# A helical minibinder on phosphoribosyl-ATP pyrophosphatase

The surface covered by this binder was a mostly helical face of phosphoribosyl-ATP pyrophosphatase from Chloroflexales, an enzyme of histidine biosynthesis. Aromatic and aliphatic side chains lay across it, interspersed with glutamates.

Target sequence: MHQRNQQRVQSNVADQDQQAPPSYTAKLLAGGVDRIAKKVGEEAAEVIIAAKNRNSDELVYEVADLIYHTLVLLEDQQIALESVWKELERRASHTP

Starting binder, 88 residues: NNSSSSSSLQEFKRALGELLALLLAEQAVIRAIAKRGEVIEEDIEEAVSTAKRIYSRSKELLGGISEEEFERAVRENAKEVAKILLSQ

Computed backbone of the complex, before any changes:
């Protein structure tokens, strides 16, 4: 039975790539830290611009985009969000 | 107590819990994409497991939302975030 699969020999078949179509997030992660960090810096600048222009809708948009790209950076560096939360919790509980 | 004097602090703690649930869900989806380019149920349950661990250690900051609500928010947010990030 069975039919195994040409999986073990997949690489010798024509350019096999990943299955799902690459999402923006997948493309960003594939670009590595330089691409991701550039996006973080760009979105931070957009937050500043939106705040100085007093454009609340744009500020909300850019803050969300900065948060998203920061989470991508954490994943690229293999840092769990829990570690960031622990640091925030340490600061909030500074006087144990 | 009687309900009122601490209600703005509880509202703040609730908002903090809702925000954290969204952030945990978002990173779980990003992590799933990094691993395999798709999100499966096990990724969502891993996020919920992380949420349980955080809630038990962070009750002082998260007491404005119940553990059940927090875990449900993580699960629901992960499904919605997956739709968004996989369709970009």
């Amino acid at each position: 039975m069975h039919q195994r699969n040409q999986q073990r020999v997949q690489s010798n078949v024509a350019d096999q790539d990943q299955q799902a179509p690459p999402s923006y997030t997948a493309k960003l992660l594939a670009g590595g830290v330089d691409r991701i960090a550039k996006k973080v810096g760009e979105e931070a600048a957009e937050v500043i611009i939106a705040a100085k222009n007093r454009n609340s809708d744009e500020l909300v948009y850019e803050v969300a985009d900065l948060i998203y790209h920061t989470l991508v950076l954490l994943e690229d560096q293999q840092i769990a969000l829990e570690s960031v939360w622990k640091e925030l919790e340490r600061r909030a509980s500074h006087t144990p | 107590n009687n309900s009122s004097s601490s209600s703005s602090l509880q509202e703040f703690k609730r908002a903090l819990g809702e925000l954290l649930a969204l952030l945990l869900a978002e990173q779980a989806v990003i992590r799933a994409i990094a691993k395999r380019g798709e999100v499966i149920e096990e990724d969502i349950e891993e996020a919920v497991s992380t949420a349980k661990r955080i809630y038990s250690r962070s009750k002082e900051l998260l007491g404005g939302i119940s553990e059940e609500e927090f875990e449900r928010a993580v699960r629901e947010n992960a499904k919605e975030v997956a739709k968004i990030l996989l369709s970009q």

All structures and effects on binding described here were computed, and none was measured. Each round edited the parent sequence, meaning the best design up to that point, and was judged against it.

## The two ends of the interface

Round 1 combined p.Arg53Trp + p.Ile54Leu in the binder's second helix. Arg53 had formed a salt bridge with the target's Glu82, and Ile54 had rested against the target's Glu82 and Trp85. The pair was predicted to be harmful. Leu54 kept both neighbours, while Trp53 merely leaned on Glu82. The lost charge pairing was a plausible cause, although neither edit was tested alone.

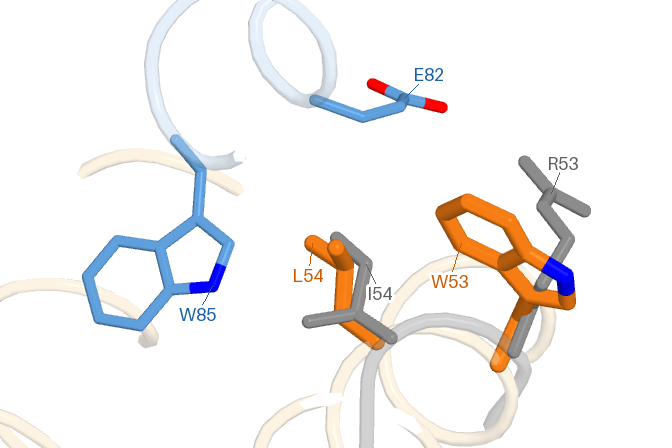
The edits p.Arg53Trp + p.Ile54Leu beside target Glu82 and Trp85, with old side chains gray, new ones orange and target residues blue. Each close-up shows one of several predicted models, with close polar atoms joined by dashes; only those that persist from model to model count as bonds in the text.

In round 2, p.Ile33Gln replaced a first-helix residue that had covered the target's Thr25 and Ala26. The variant underperformed badly in silico. Gln33 hydrogen-bonded to the target's Ser23 instead, and binder Arg31 gained a salt bridge to target Glu75. Apparently these polar gains could not pay for the lost nonpolar contact.

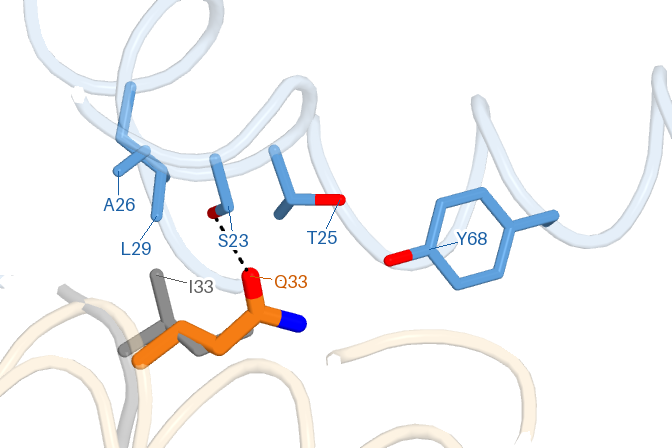
The edit p.Ile33Gln near target Ser23, Thr25 and Ala26.

## Around the target's Trp85 and Tyr68

Round 3 tested p.Ser58Phe in the loop after the second helix, where the serine had sat against the target's Trp85 and hydrogen-bonded to both it and Glu89. By the model, the variant was far less likely to bind, and it could not be placed reliably. A phenyl ring has no hydroxyl to make those bonds and was probably too large for the space.

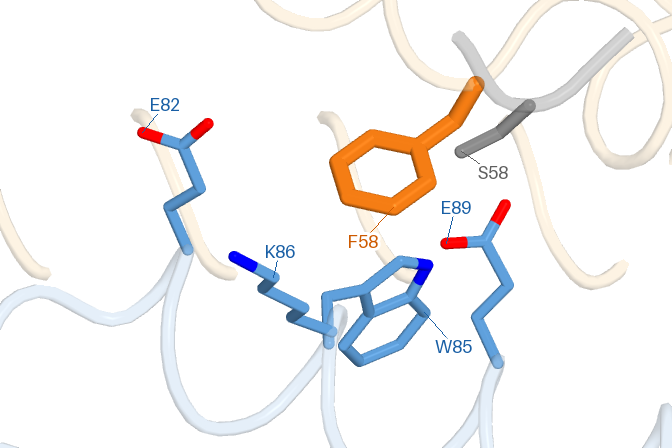
The edit p.Ser58Phe with target Trp85 and Glu89.

Round 4 paired p.Leu61Thr + p.Leu85Tyr. Leu61, in the same loop, had touched the target's Trp85, Glu89 and Ala92, while Leu85, in the third helix, had met its Tyr68. Together the edits were expected to hurt. Thr61 retained only Trp85, Tyr85 kept Tyr68 and added the target's Met1, and binder Gln27 picked up target Ala80. The shorter reach of threonine may have mattered, but the two effects could not be separated.

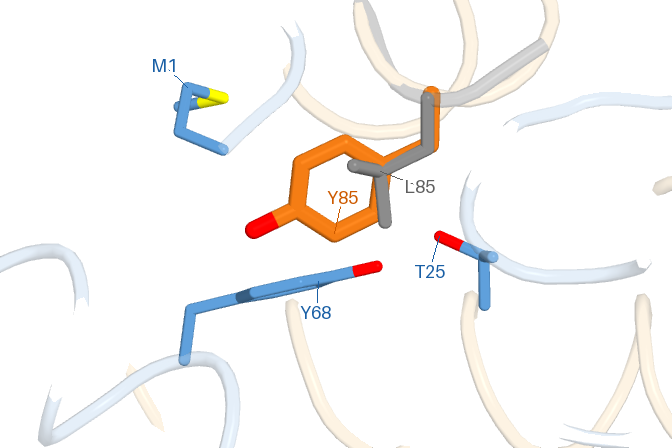
The edit p.Leu85Tyr near target Met1 and Tyr68, with the old binder superposed on the new pose.

With p.Ser58Ala, round 5 removed just the hydroxyl that had bonded to the target's Trp85 and Glu89. This was predicted to be deleterious, though less so than phenylalanine. Ala58 only grazed those residues, binder Leu61 lost Glu89, and binder Gln27 lost its hydrogen bonds to the backbone of target Ile79 and Leu81. The two substitutions suggested that position 58 needed both small size and a hydroxyl.

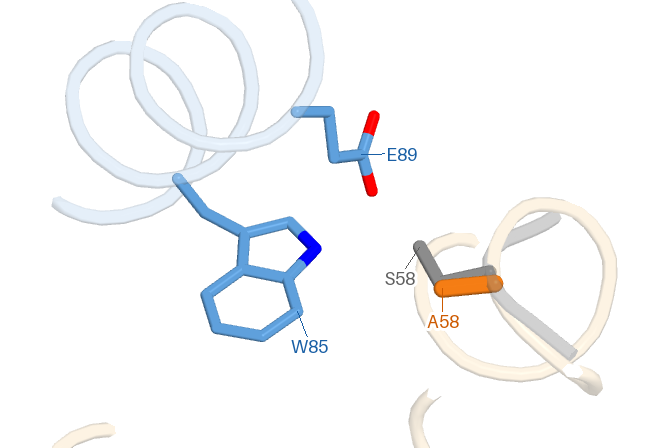
The edit p.Ser58Ala facing target Trp85 and Glu89.

## The binder's C-terminus

Round 6 introduced p.Gln88Pro at the last residue, which had shared a main-chain hydrogen bond with the target's Tyr24. The edit was predicted to be neutral and was not kept. Pro88 settled against target Pro21, binder Leu85 made a backbone hydrogen bond to target Ser23, and binder Ile33 reached target Leu29. The chain end seemed able to trade one set of contacts for another.

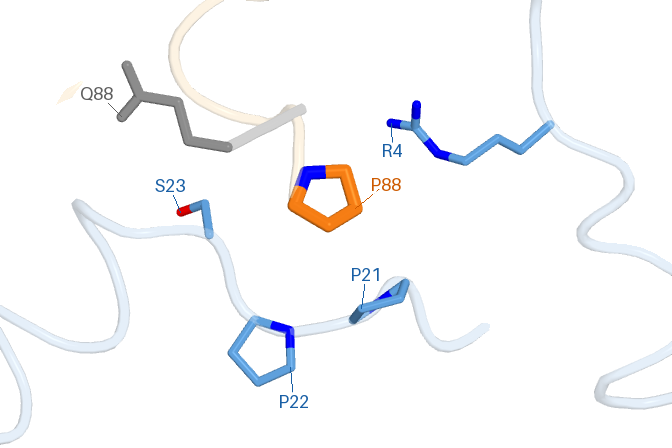
The edit p.Gln88Pro by target Pro21, Pro22 and Ser23, with the old binder overlaid on the new pose.

## The first helix and the binder loop

Round 7 brought together p.Leu16Met + p.Leu24Trp + p.Arg31Met. These first-helix residues had contacted the target's Trp85, Leu81 and Glu75, respectively. The combination was expected to hurt severely, and no trustworthy complex emerged. Crowding by the tryptophan was one possibility, but any of the three could have contributed.

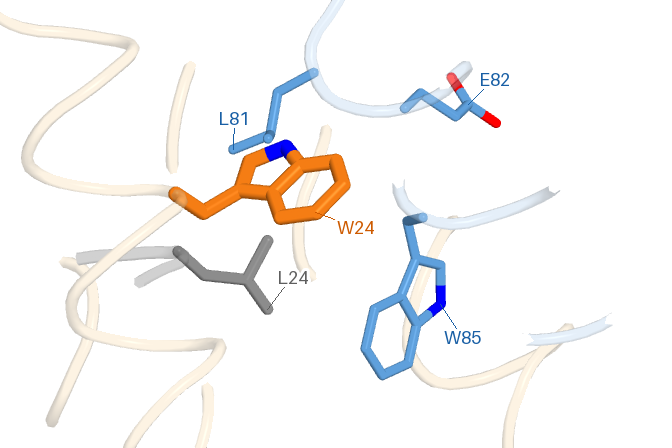
The edit p.Leu24Trp with target Leu81, Glu82 and Trp85.

In round 8, p.Leu61Tyr put a ring where the loop leucine had spanned the target's Trp85, Glu89 and Ala92. It underperformed the parent sequence in silico. Tyr61 touched the same three residues, so the contacts did not explain the decline.

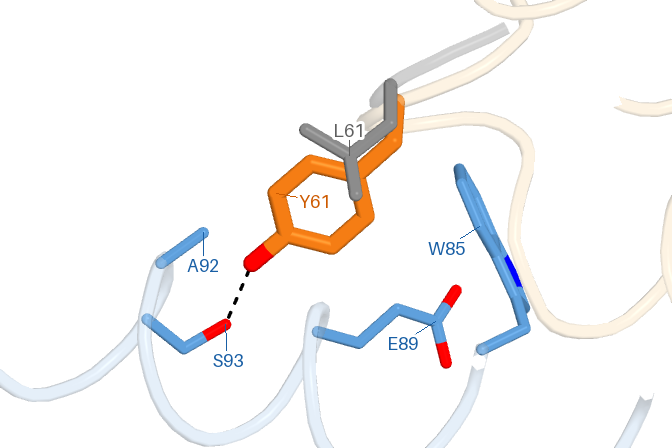
The edit p.Leu61Tyr against target Trp85, Glu89 and Ala92.

Round 9 enlarged two first-helix residues through p.Leu23Trp + p.Ala34Lys. Leu23 had only brushed the target's Ile67, Leu71 and Leu81, and Ala34 had lain against its Glu75. The model judged the result less likely to bind. Yet Trp23 engaged Ile67, Lys34 touched target Leu29 and Glu75 and bonded to the latter's backbone, and binder Gln27 gained target Ala80. These added contacts offered no reason for the loss.

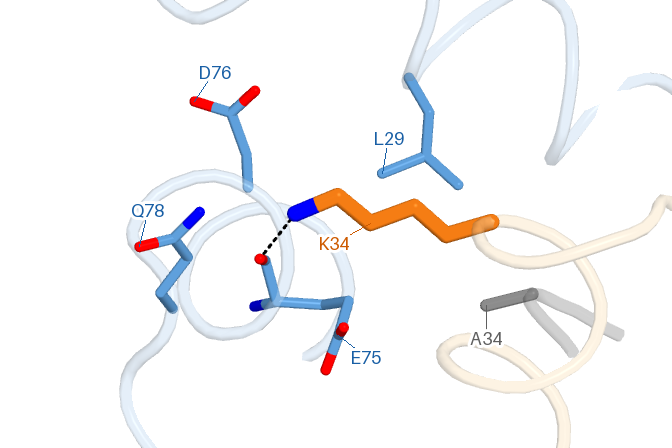
The edit p.Ala34Lys near target Leu29 and Glu75.

Round 10 applied p.Arg31Asn + p.Ile33Tyr to the residues that had met the target's Glu75 and its Thr25 and Ala26, respectively. The prediction was strongly deleterious, with no dependable binding mode. This fitted a preference for a compact aliphatic residue at 33, though shortening Arg31 may have been equally responsible.

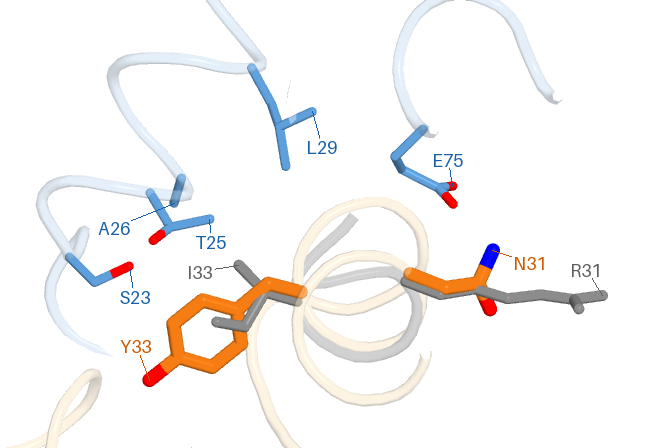
The edits p.Arg31Asn + p.Ile33Tyr near target Thr25, Ala26 and Glu75, with the variant superposed on the earlier design's pose.

Round 11 changed the arginine lying against the target's Glu75 on its own, as p.Arg31Leu. This was predicted to be harmful. Leu31 still touched Glu75, but binder Gln27 lost its bonds to the backbone of target Ile79 and Leu81. A long, positive side chain probably suited the neighbouring carboxylate better than a hydrocarbon did.

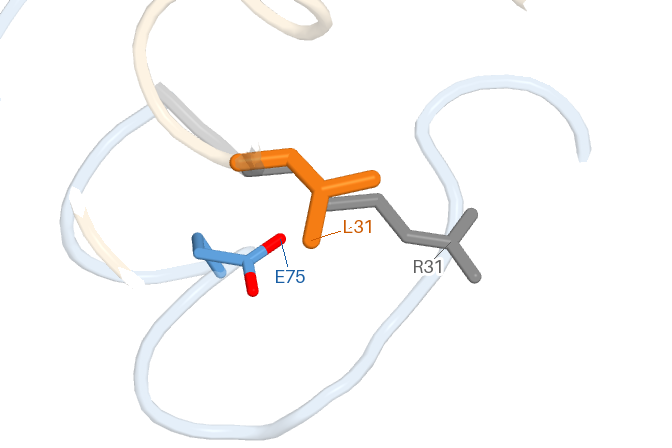
The edit p.Arg31Leu next to target Glu75.

## From the target's Leu71 to Trp85

Round 12 comprised p.Ala15Gly + p.Glu26Met + p.Arg57Ser. Ala15 had no consistent target contact, Glu26 had lain on the target's Leu71, and Arg57 had stood near the like-charged target Lys86. The set was predicted to be beneficial and became the parent sequence. Met26 contacted target Tyr68 as well as Leu71, Ser57 lightly touched target Glu89, and Gly15 made no steady contact. Replacing a carboxylate on a hydrophobic patch and relieving charge repulsion were both plausible gains, though neither was isolated. Binder Gln27 again lost its bonds to the target backbone, so these were evidently dispensable here.

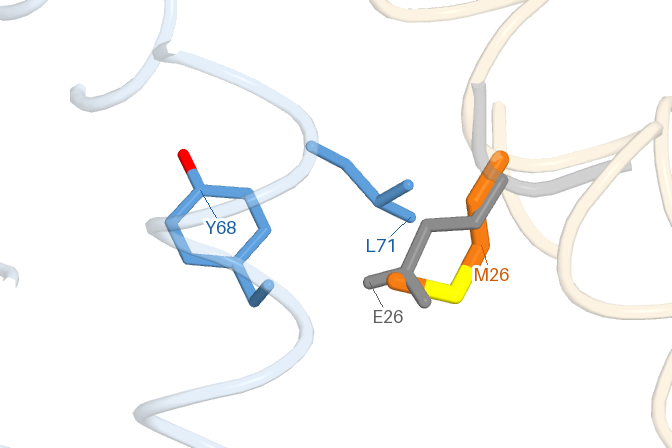
The edit p.Glu26Met with target Tyr68 and Leu71.

In round 13, p.Leu16Tyr + p.Arg31Ile altered the leucine on the target's Trp85 and the arginine on its Glu75. The variant fell far behind in silico and had no credible docked position. It removed the same positive charge as round 11, and the larger ring might also have crowded Trp85.

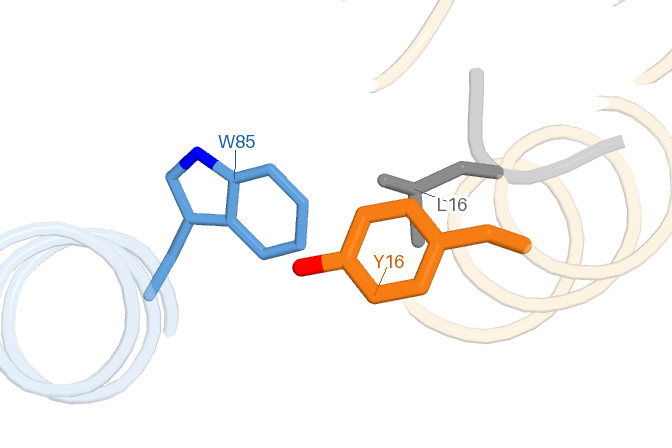
The edit p.Leu16Tyr beside target Trp85.

Round 14 joined p.Ile30Thr + p.Leu61Ala + p.Gln88Glu. Ile30 had nestled among the target's Thr25, Tyr68, Leu71, Val72 and Glu75, Leu61 had touched its Trp85 and Glu89, and Gln88 its Tyr24. The edits were predicted to be very harmful, leaving the binder's placement uncertain. Shrinking two hydrophobic contacts at once was a likely explanation, but no single edit could be blamed.

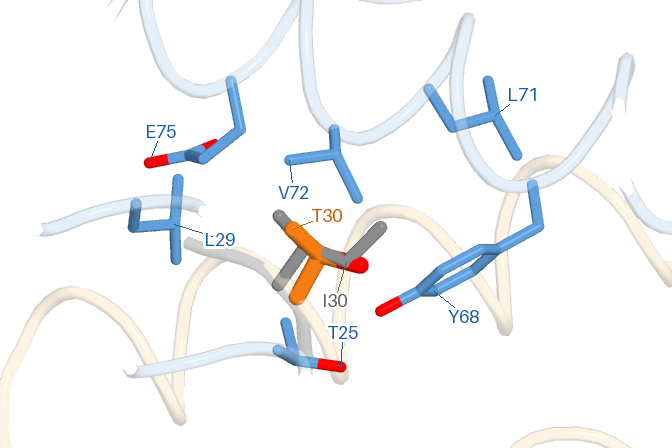
The edit p.Ile30Thr among target Thr25, Tyr68, Leu71, Val72 and Glu75.

## The third helix

Round 15 made the edit p.Ala78Val at a third-helix position with no persistent target contact. It was predicted to be harmless but no improvement, and the parent sequence stayed. Val78 also stayed clear of the target, which presumably explained the indifference.

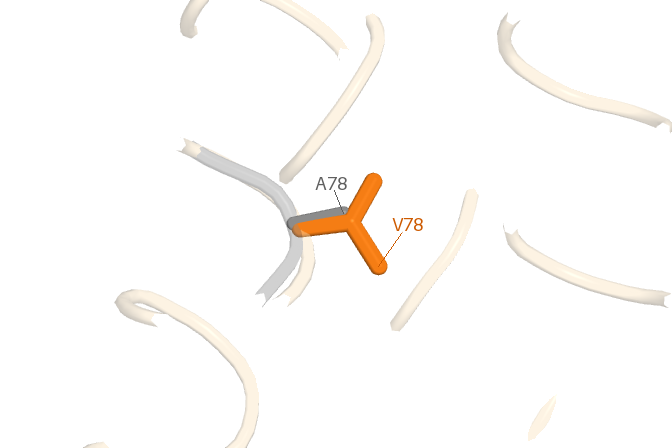
The edit p.Ala78Val, with the old binder overlaid on the new pose and no target residue close enough to draw.

## The target's Ile67 to Leu81 stretch

Round 16 tested p.Ile30Glu alone, in the pocket formed by the target's Thr25, Tyr68, Leu71, Val72 and Glu75. The model rated it much less likely to bind and found no convincing arrangement. Burying a carboxylate among nonpolar groups, beside another glutamate, was probably costly. Like round 14, this pointed to a need for a hydrophobic residue at 30.

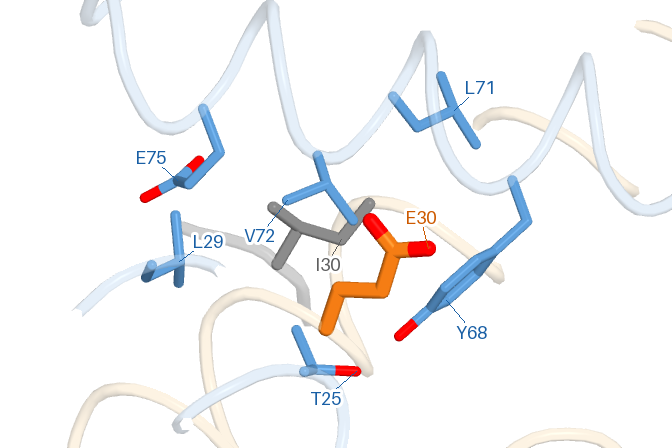
The edit p.Ile30Glu surrounded by target Thr25, Tyr68, Leu71, Val72 and Glu75.

Round 17 combined p.Leu19Phe + p.Gly63Ser, at a first-helix and a loop position that had both lacked steady target contacts. The pair outperformed the parent sequence in silico and was carried forward. Phe19 just reached the target's Ile67, and Ser63 still had no stable partner there. So slight a contact hardly explained the gain, which may have arisen within the binder itself.

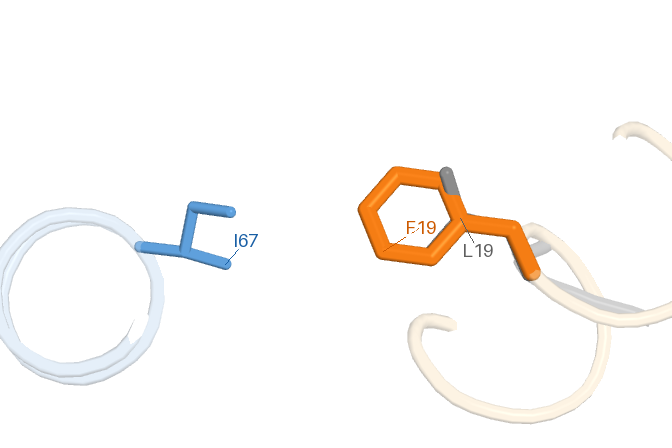
The edit p.Leu19Phe near target Ile67.

In round 18, p.Gln27Glu changed a first-helix residue that by then only rested on the target's Leu81. It was expected to help and was kept. Glu27 retained that contact and hydrogen-bonded to the Leu81 backbone, while binder Ala34 lost touch with target Glu75. A carboxylate is a strong acceptor for a main-chain NH, which probably made the charge useful here.

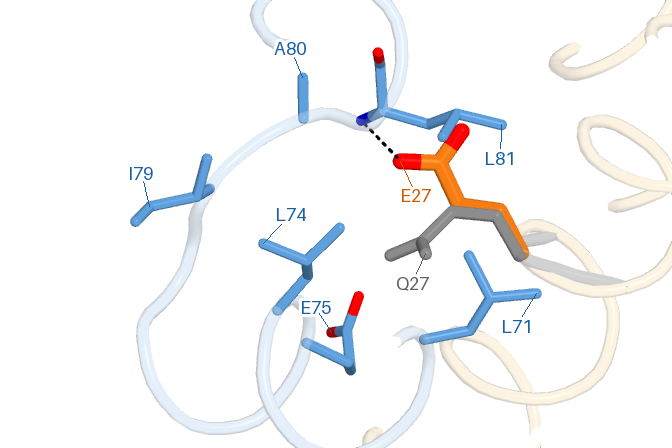
The edit p.Gln27Glu with target Ile79, Ala80 and Leu81.

## What the target wants from a binder

The best design came from round 18 and carried p.Ala15Gly + p.Leu19Phe + p.Glu26Met + p.Gln27Glu + p.Arg57Ser + p.Gly63Ser. It far outperformed the starting binder in silico, with a confidently modelled interface.

Final binder: NNSSSSSSLQEFKRGLGEFLALLLAMEAVIRAIAKRGEVIEEDIEEAVSTAKRIYSSSKELLSGISEEEFERAVRENAKEVAKILLSQ

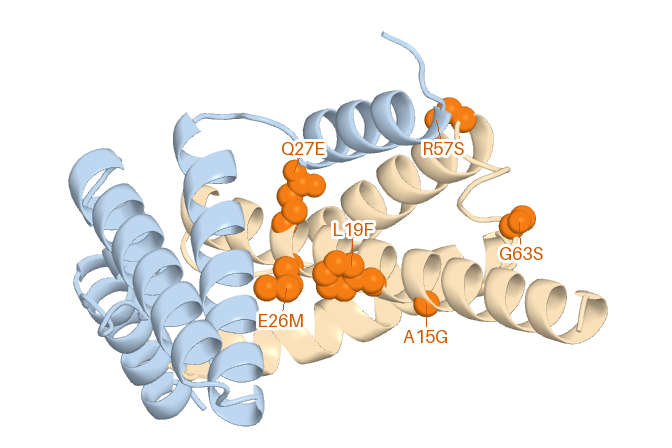
The whole final complex, with the target pale blue, the binder pale orange and side chains that differ from the start as orange spheres.

The predictions favored hydrophobic cover over two regions. In one, binder Ile30 filled the pocket around target Tyr68, Leu71 and Val72, flanked by Met26 and Leu85, with Ile33 over target Thr25 and Ala26. In the other, binder Leu16, Leu20, Ile54, Leu61 and Leu62 surrounded target Trp85, with Leu24 on target Leu81. Most of these positions were never varied alone.

Polar groups were favored where they had a specific partner: binder Ser58 at target Trp85 and Glu89, Glu27 at the target Leu81 backbone, and Arg31 and Arg53 in salt bridges with target Glu75 and Glu82. The evidence for Arg53 came from a double edit, and a grouped edit likewise supported a nonpolar residue at 26 and no positive charge at 57.

The predictions argued against polar side chains at binder positions 30 and 33, aromatic rings at 58 and 61, and removal of either the Ser58 hydroxyl or the Arg31 charge.